Designing a nanobody against a bacterial HTH cro/C1-type protein

The surface this nanobody covers is a largely helical patch on a bacterial HTH cro/C1-type domain-containing protein, where acidic side chains lie among polar and hydrophobic ones. All structures here are computed, and every verdict on binding comes from a prediction, not a measurement.

Target sequence: MKDLNVAIDINKGMLGVINDMNELNFVDGIKTLNKLYGVTLKALARHTGINYSTLRCMCNTEDKCISNANCREAIQNLKVIYISK

Starting nanobody: QVQLQESGGGLVQAGGSLRLSCAASGRLFRYYASGWFRQAPGKEREFVATVSGDGSSTVYADFVKGRFTLSRDNAKNMVYLQMNSLKPEDTAVYYCGAAVSRSVDIGVGDVDYWGQGTQVTVSS

Modelled complex:
Amino acid sequence: MKDLNVAIDINKGMLGVINDMNELNFVDGIKTLNKLYGVTLKALARHTGINYSTLRCMCNTEDKCISNANCREAIQNLKVIYISK
Amino acid sequence: QVQLQESGGGLVQAGGSLRLSCAASGRLFRYYASGWFRQAPGKEREFVATVSGDGSSTVYADFVKGRFTLSRDNAKNMVYLQMNSLKPEDTAVYYCGAAVSRSVDIGVGDVDYWGQGTQVTVSS
């Protein structure tokens, strides 16, 4: 019962972060999804198309290591998977 | 890339009040716990008050004793510290800090983003 309310709050936060992500805050967005909202780096790799090792590096070093266009595509992929209607 | 800028510091007589403001950049700031820390000359930086990202939870250090009020306005990306009944012991550089954390129980070592600080001086 109480676990359902926590899951609802986590899901709302996750969707909010995805909607607020852009190429300028991409690394912060990935870290926030992972550390605050429990989206695993393996799930992020599957859903963005970014290699797991690249995502791990982003979280550890703050280095984006991909183009702005690839960040926008990754964000759009997340929106399709998690937010689409 | 959260960037924090404090303002509102200055010189005030004991018993007076000051309001500190922290302007944050970045659309993700509203998800992070944030608050105020202070460092007096020759002392280590210490926790003053923190608030959760959504503003639902707030924690104060014991020495505050109801004299300070922390608030946050996510529409403006602002965090405020209203300091009343100021004492000479409150003299310090006050820093805005934010942590990639949902918990308000954040210490100095948990902070991911710091501002540059604003000086508060309380004369006797």

Numbering runs sequentially along each chain, without an antibody scheme. At the start, the binder's CDR1 loop meets the target from Gly16 to Leu36, while CDR3 reaches the target's Asp28, Leu36 and Tyr37. Each trial alters the baseline, meaning the best design so far.

Trial 1 puts leucine in place of Arg102 in CDR3, and the variant shows reduced predicted binding. The arginine packs against the target's Leu36 and Tyr37. Leucine might seem a natural partner for them, but the model cannot place it reliably, so the cause is unclear. The baseline stays.

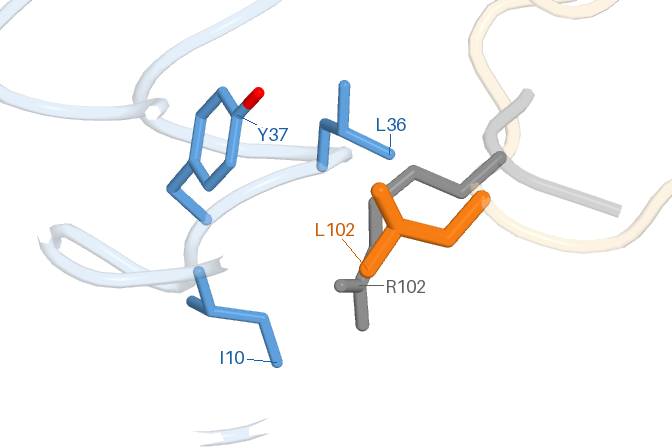
Leucine in place of Arg102 near the target's Leu36 and Tyr37, with the old side chain gray, the new one orange and target residues blue. These views use one predicted model apiece and draw its polar contacts as dashes; the text counts only contacts that most of the models share.

Trial 2 brings arginine in place of Tyr31 in CDR1 and tryptophan in place of Ser101 in CDR3. The predicted interaction suffers badly. Tyr31 lies against the target's Gly16 and Val17, hydrogen-bonding to their backbone and to Asp20, while Ser101 only grazes the target's Leu36. The variant has no trustworthy pose. Either losing the ring or adding bulk could be responsible, and neither change is kept.

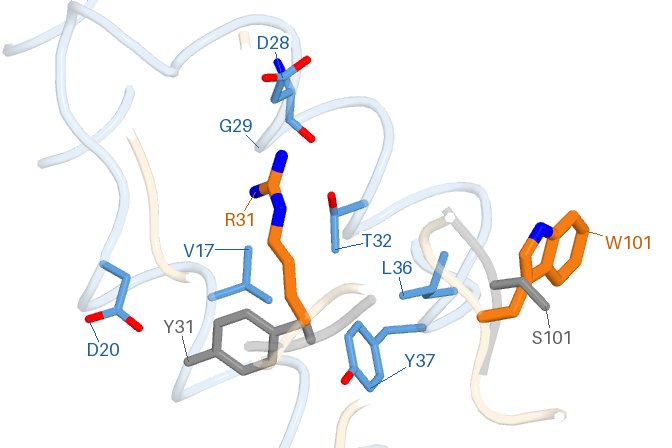
Arginine in place of Tyr31 and tryptophan in place of Ser101, overlaid on the earlier pose near the target's Val17, Asp20 and Leu36.

Trial 3 has tryptophan in place of Tyr32 in CDR1 and arginine in place of Tyr113 in CDR3: predicted binding is up against the baseline. Tryptophan keeps tyrosine's hydrogen bond to the target's Thr32, but packs against Asp28 instead of Thr32 and Leu36. Arginine trades a hydrogen bond to the target's Asp28 for salt bridges with Asp28 and Glu62, despite the like charge of nearby Lys31. The binder's Gln1, Val2 and Asp112 also gain contacts with the target's Leu24, Asp28 and Lys31, respectively. Better charge pairing plausibly helps, though credit cannot be divided. Both changes enter the baseline.

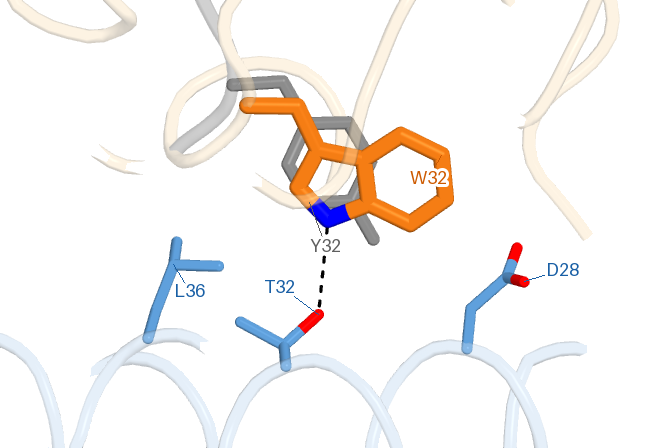
Tryptophan in place of Tyr32, with the target's Asp28, Thr32 and Leu36.

With proline in place of Val100 and phenylalanine in place of Arg102, both in CDR3, trial 4 looks like a worse binder in the model. Valine touches the target's Lys35 and Leu36, whereas proline retains only Lys35. Phenylalanine keeps arginine's contact with the target's Leu36 and adds Tyr37, which apparently does not compensate. The pair is dropped.

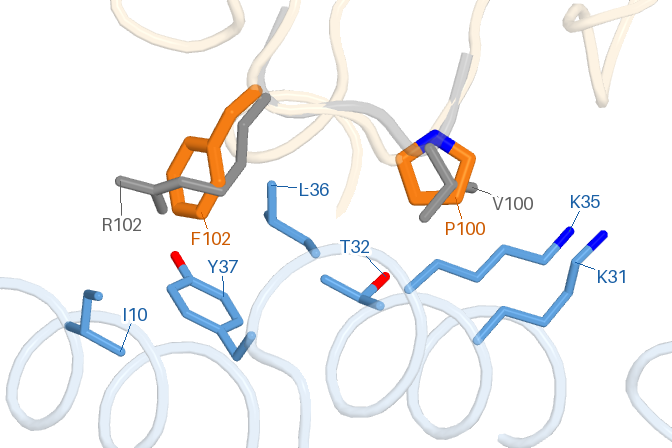
Proline in place of Val100 and phenylalanine in place of Arg102, beside the target's Lys35, Leu36 and Tyr37.

Trial 5 places lysine in place of Arg30 in CDR1, and the variant shows improved predicted binding. Both side chains form a salt bridge with the target's Asp20, so the contacts do not explain the gain. Lys30 is carried forward.

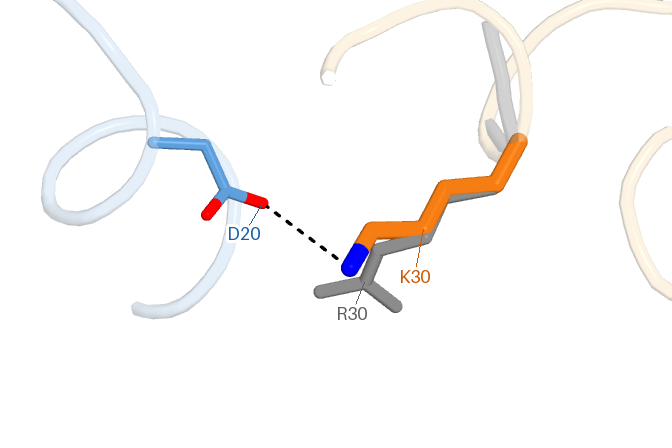
Lysine in place of Arg30, with the target's Asp20.

Trial 6 introduces proline in place of both Leu28 in CDR1 and Arg102 in CDR3, and the computed interaction suffers greatly. Leu28 rests against the target's Val17, Asn25 and Asp28, and Arg102 against its Leu36. Neither proline can be positioned with confidence. Proline restricts the backbone and lacks an amide hydrogen, so either loop might be distorted. The baseline is retained.

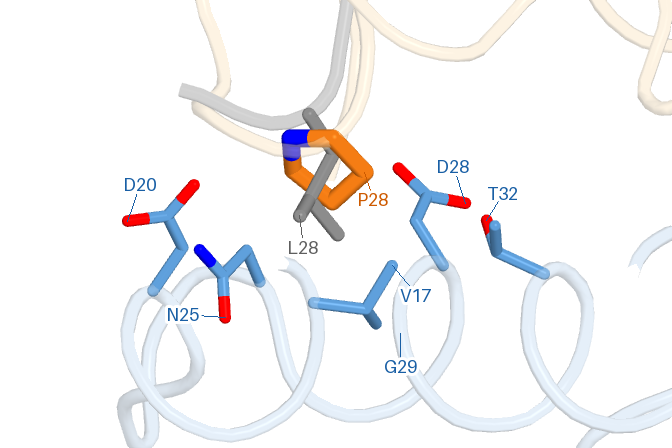
Proline in place of Leu28, near the target's Val17, Asn25 and Asp28.

Trial 7 uses proline in place of both Val100 and Arg102: modelled binding rises above the baseline. Where valine touched the target's Lys35 and Leu36, Pro100 packs against Lys31, Thr32 and Lys35 and makes a backbone hydrogen bond with Leu36. Pro102 preserves arginine's contact with Leu36. Together they may stiffen CDR3 in a shape that fits the helix. Since Pro100 also appeared in trial 4 and Pro102 in trial 6, their effects seem to depend on the accompanying changes. Both join the baseline.

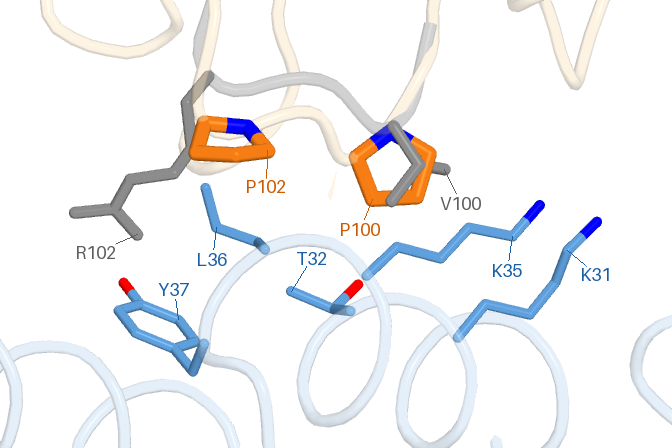
Proline in place of Val100 and Arg102, alongside the target's Lys31, Thr32, Lys35 and Leu36.

Trial 8, with tryptophan in place of Tyr31 and tyrosine in place of Arg113, looks like a far worse binder in the prediction. The changes remove the hydroxyl that bonds to the target's Gly16 backbone and Asp20, and the charge that pairs with its Asp28 and Glu62. With no dependable pose, either loss could matter. Both changes are discarded.

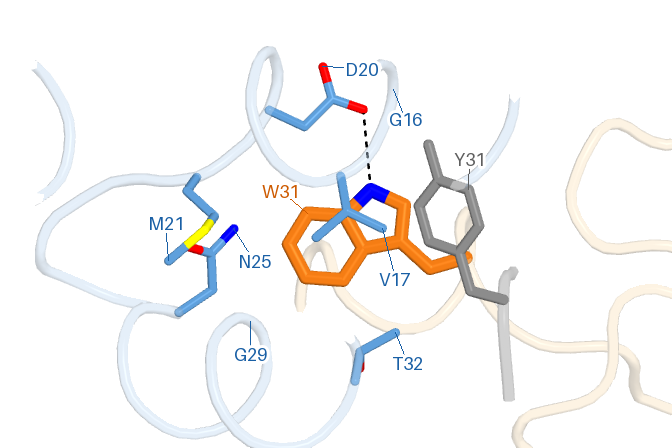
Tryptophan in place of Tyr31, near the target's Gly16, Val17 and Asp20.

Trial 9 puts asparagine in place of both Arg27 and Trp32 in CDR1, and the variant shows sharply reduced predicted binding. Arg27 forms a salt bridge with the target's Asp20, and Trp32 engages its Asp28 and Thr32. The new pose is uncertain, but short, neutral asparagine probably replaces neither the charge nor the broad ring. The baseline stands.

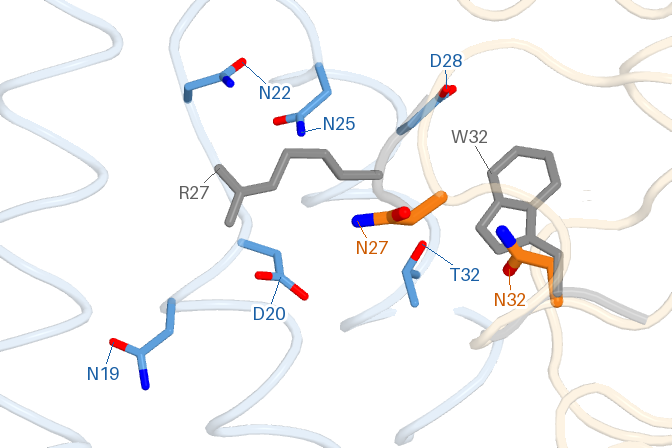
Asparagine in place of Arg27 and Trp32, overlaid on the earlier pose near the target's Asp20, Asp28 and Thr32.

Trial 10 has serine in place of Arg27 and phenylalanine in place of Leu28, and the modelled interaction suffers. Serine exchanges the salt bridge to the target's Asp20 for a hydrogen bond to Asn25. Phenylalanine keeps leucine's contacts with the target's Asp20, Asn25 and Asp28, adding Val17, Met21 and Gly29. Yet the binder's Gln1, Tyr31 and Pro100 each lose some contact, suggesting that local gains can come with a poorer overall fit. Neither change is kept.

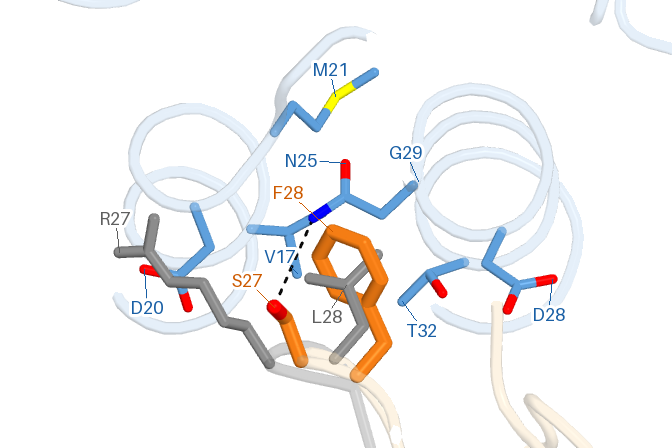
Serine in place of Arg27 and phenylalanine in place of Leu28, with the target's Val17, Asp20, Met21 and Asn25.

Trial 11 brings isoleucine in place of Asp112 and glutamine in place of Arg113 in CDR3: predicted binding is down. Asp112 forms salt bridges with the target's Lys31 and Lys35, which isoleucine merely brushes. Glutamine gives up arginine's salt bridges and hardly reaches the target's Glu62. Neutralizing both positions also removes like-charge neighbors, but the lost attraction seems to matter more. The charged pair stays.

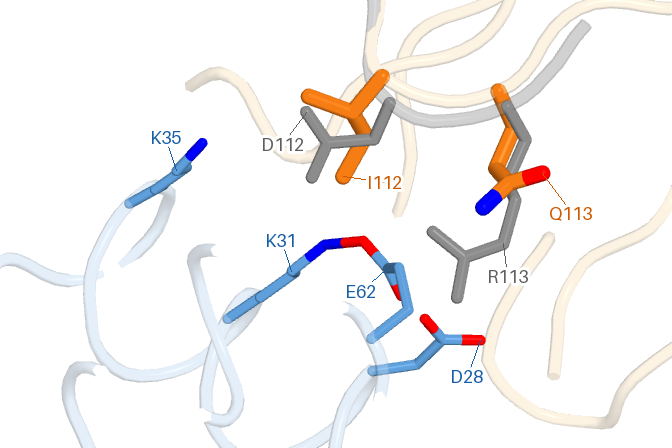
Isoleucine in place of Asp112 and glutamine in place of Arg113, with the target's Asp28, Lys31, Lys35 and Glu62.

With histidine in place of Leu28 and threonine in place of Asp112, trial 12 is predicted to be a much worse binder. Leucine's packing against the target's Asp20, Asn25 and Asp28 and aspartate's pairing with its lysines are both at stake. The model finds no convincing pose to separate these effects, and the baseline holds.

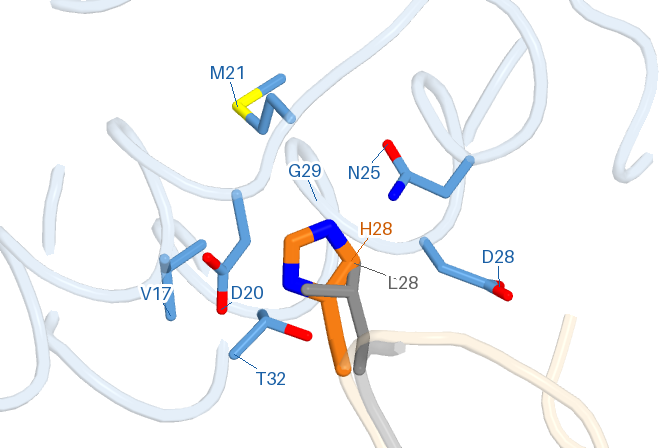
Histidine in place of Leu28, near the target's Asp20, Asn25 and Asp28.

Trial 13 puts tyrosine in place of Asp105 in CDR3, and the variant shows essentially unchanged predicted binding. Neither side chain touches the target consistently, which probably explains the tolerance. The change is not adopted.

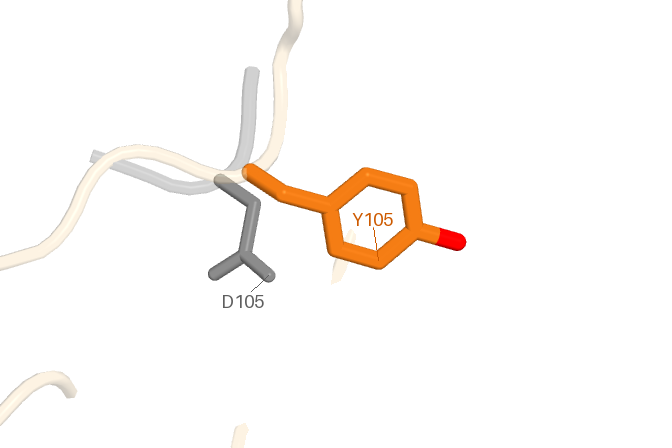
Tyrosine in place of Asp105, with no target residue close enough to draw.

Trial 14 combines tyrosine in place of Asp105 with tyrosine in place of Arg113, and the computed interaction suffers. Position 105 still has no lasting contact. Tyr113 hydrogen-bonds to the target's Asp28 and packs against Asp28 and Glu62, but cannot form arginine's salt bridges. The binder's Pro100 also loses contacts with the target's Thr32 and Leu36. Because Tyr105 alone made little difference, losing Arg113 is the likely cause, and the steeper fall in trial 8 suggests Trp31 carried its own cost. Arg113 remains.

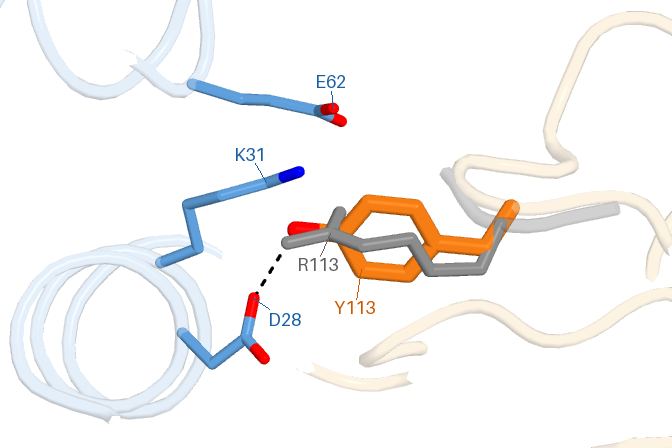
Tyrosine in place of Arg113, with the target's Asp28, Lys31 and Glu62.

Trial 15 has lysine in place of Arg27 and aspartate in place of Pro100: predicted binding falls far below the baseline, and no reliable pose emerges. Lysine retains the charge that pairs with the target's Asp20. Aspartate replaces the rigid ring lying against the target's Lys31, Thr32 and Lys35, making it the likelier culprit, though this is not isolated. Both changes are dropped.

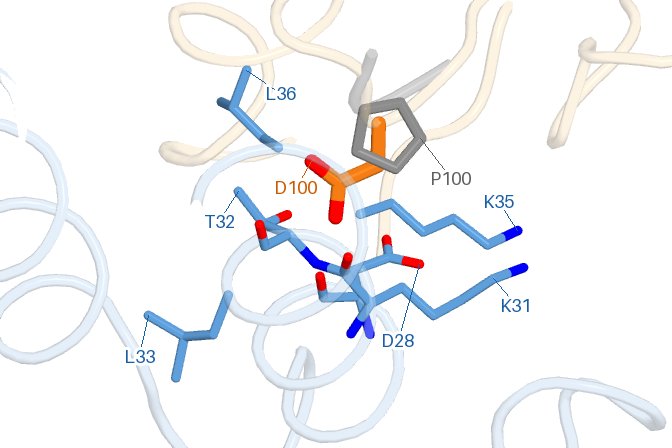
Aspartate in place of Pro100, overlaid on the earlier pose near the target's Lys31, Thr32, Lys35 and Leu36.

With isoleucine in place of Val111 in CDR3, trial 16 looks like neither a better nor a worse binder in the model. Neither residue has a persistent target contact, so the extra carbon presumably has little to act on. Valine stays.

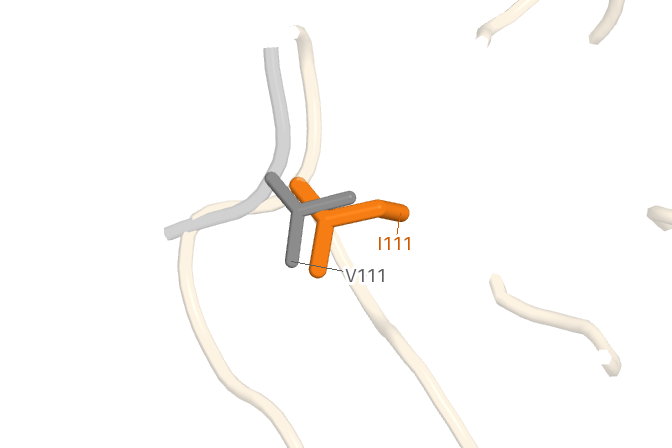
Isoleucine in place of Val111, with no target residue near enough to draw.

The best design overall is the one from trial 7, carrying Lys30, Trp32, Pro100, Pro102 and Arg113. It is predicted to bind far better than the starting nanobody, with moderate confidence in the modelled interface.

Final sequence: QVQLQESGGGLVQAGGSLRLSCAASGRLFKYWASGWFRQAPGKEREFVATVSGDGSSTVYADFVKGRFTLSRDNAKNMVYLQMNSLKPEDTAVYYCGAAPSPSVDIGVGDVDRWGQGTQVTVSS

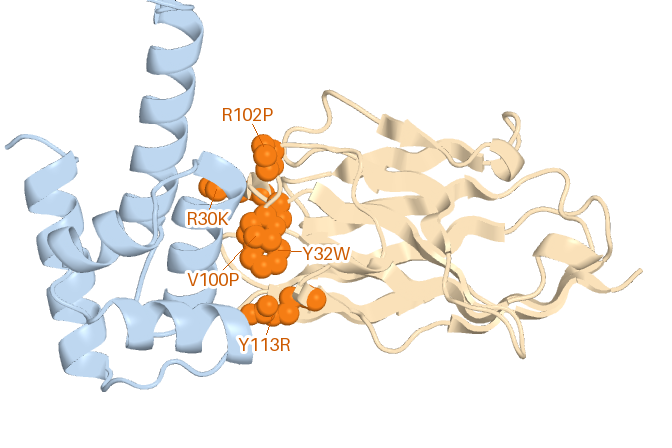
The final complex, with the target pale blue, the binder pale orange and side chains that differ from the start as orange spheres.

The predictions favor a binder that matches this target's charges and fits closely along its helical surface. In CDR1, that means positive side chains at 27 and 30 for the target's Asp20, leucine at 28, tyrosine at 31 against the target's Gly16 and Val17, and tryptophan at 32 beside its Asp28 and Thr32. In CDR3, they favor prolines together at 100 and 102 along the target's Lys31 to Leu36, an acid at 112 for its lysines, and arginine at 113 for its Asp28 and Glu62. Several of these preferences rest on paired changes. The predictions discourage removing those charges, replacing Leu28 or Tyr31, and putting leucine or phenylalanine at 102, while the changes tried at 105 and 111 offer no computed gain.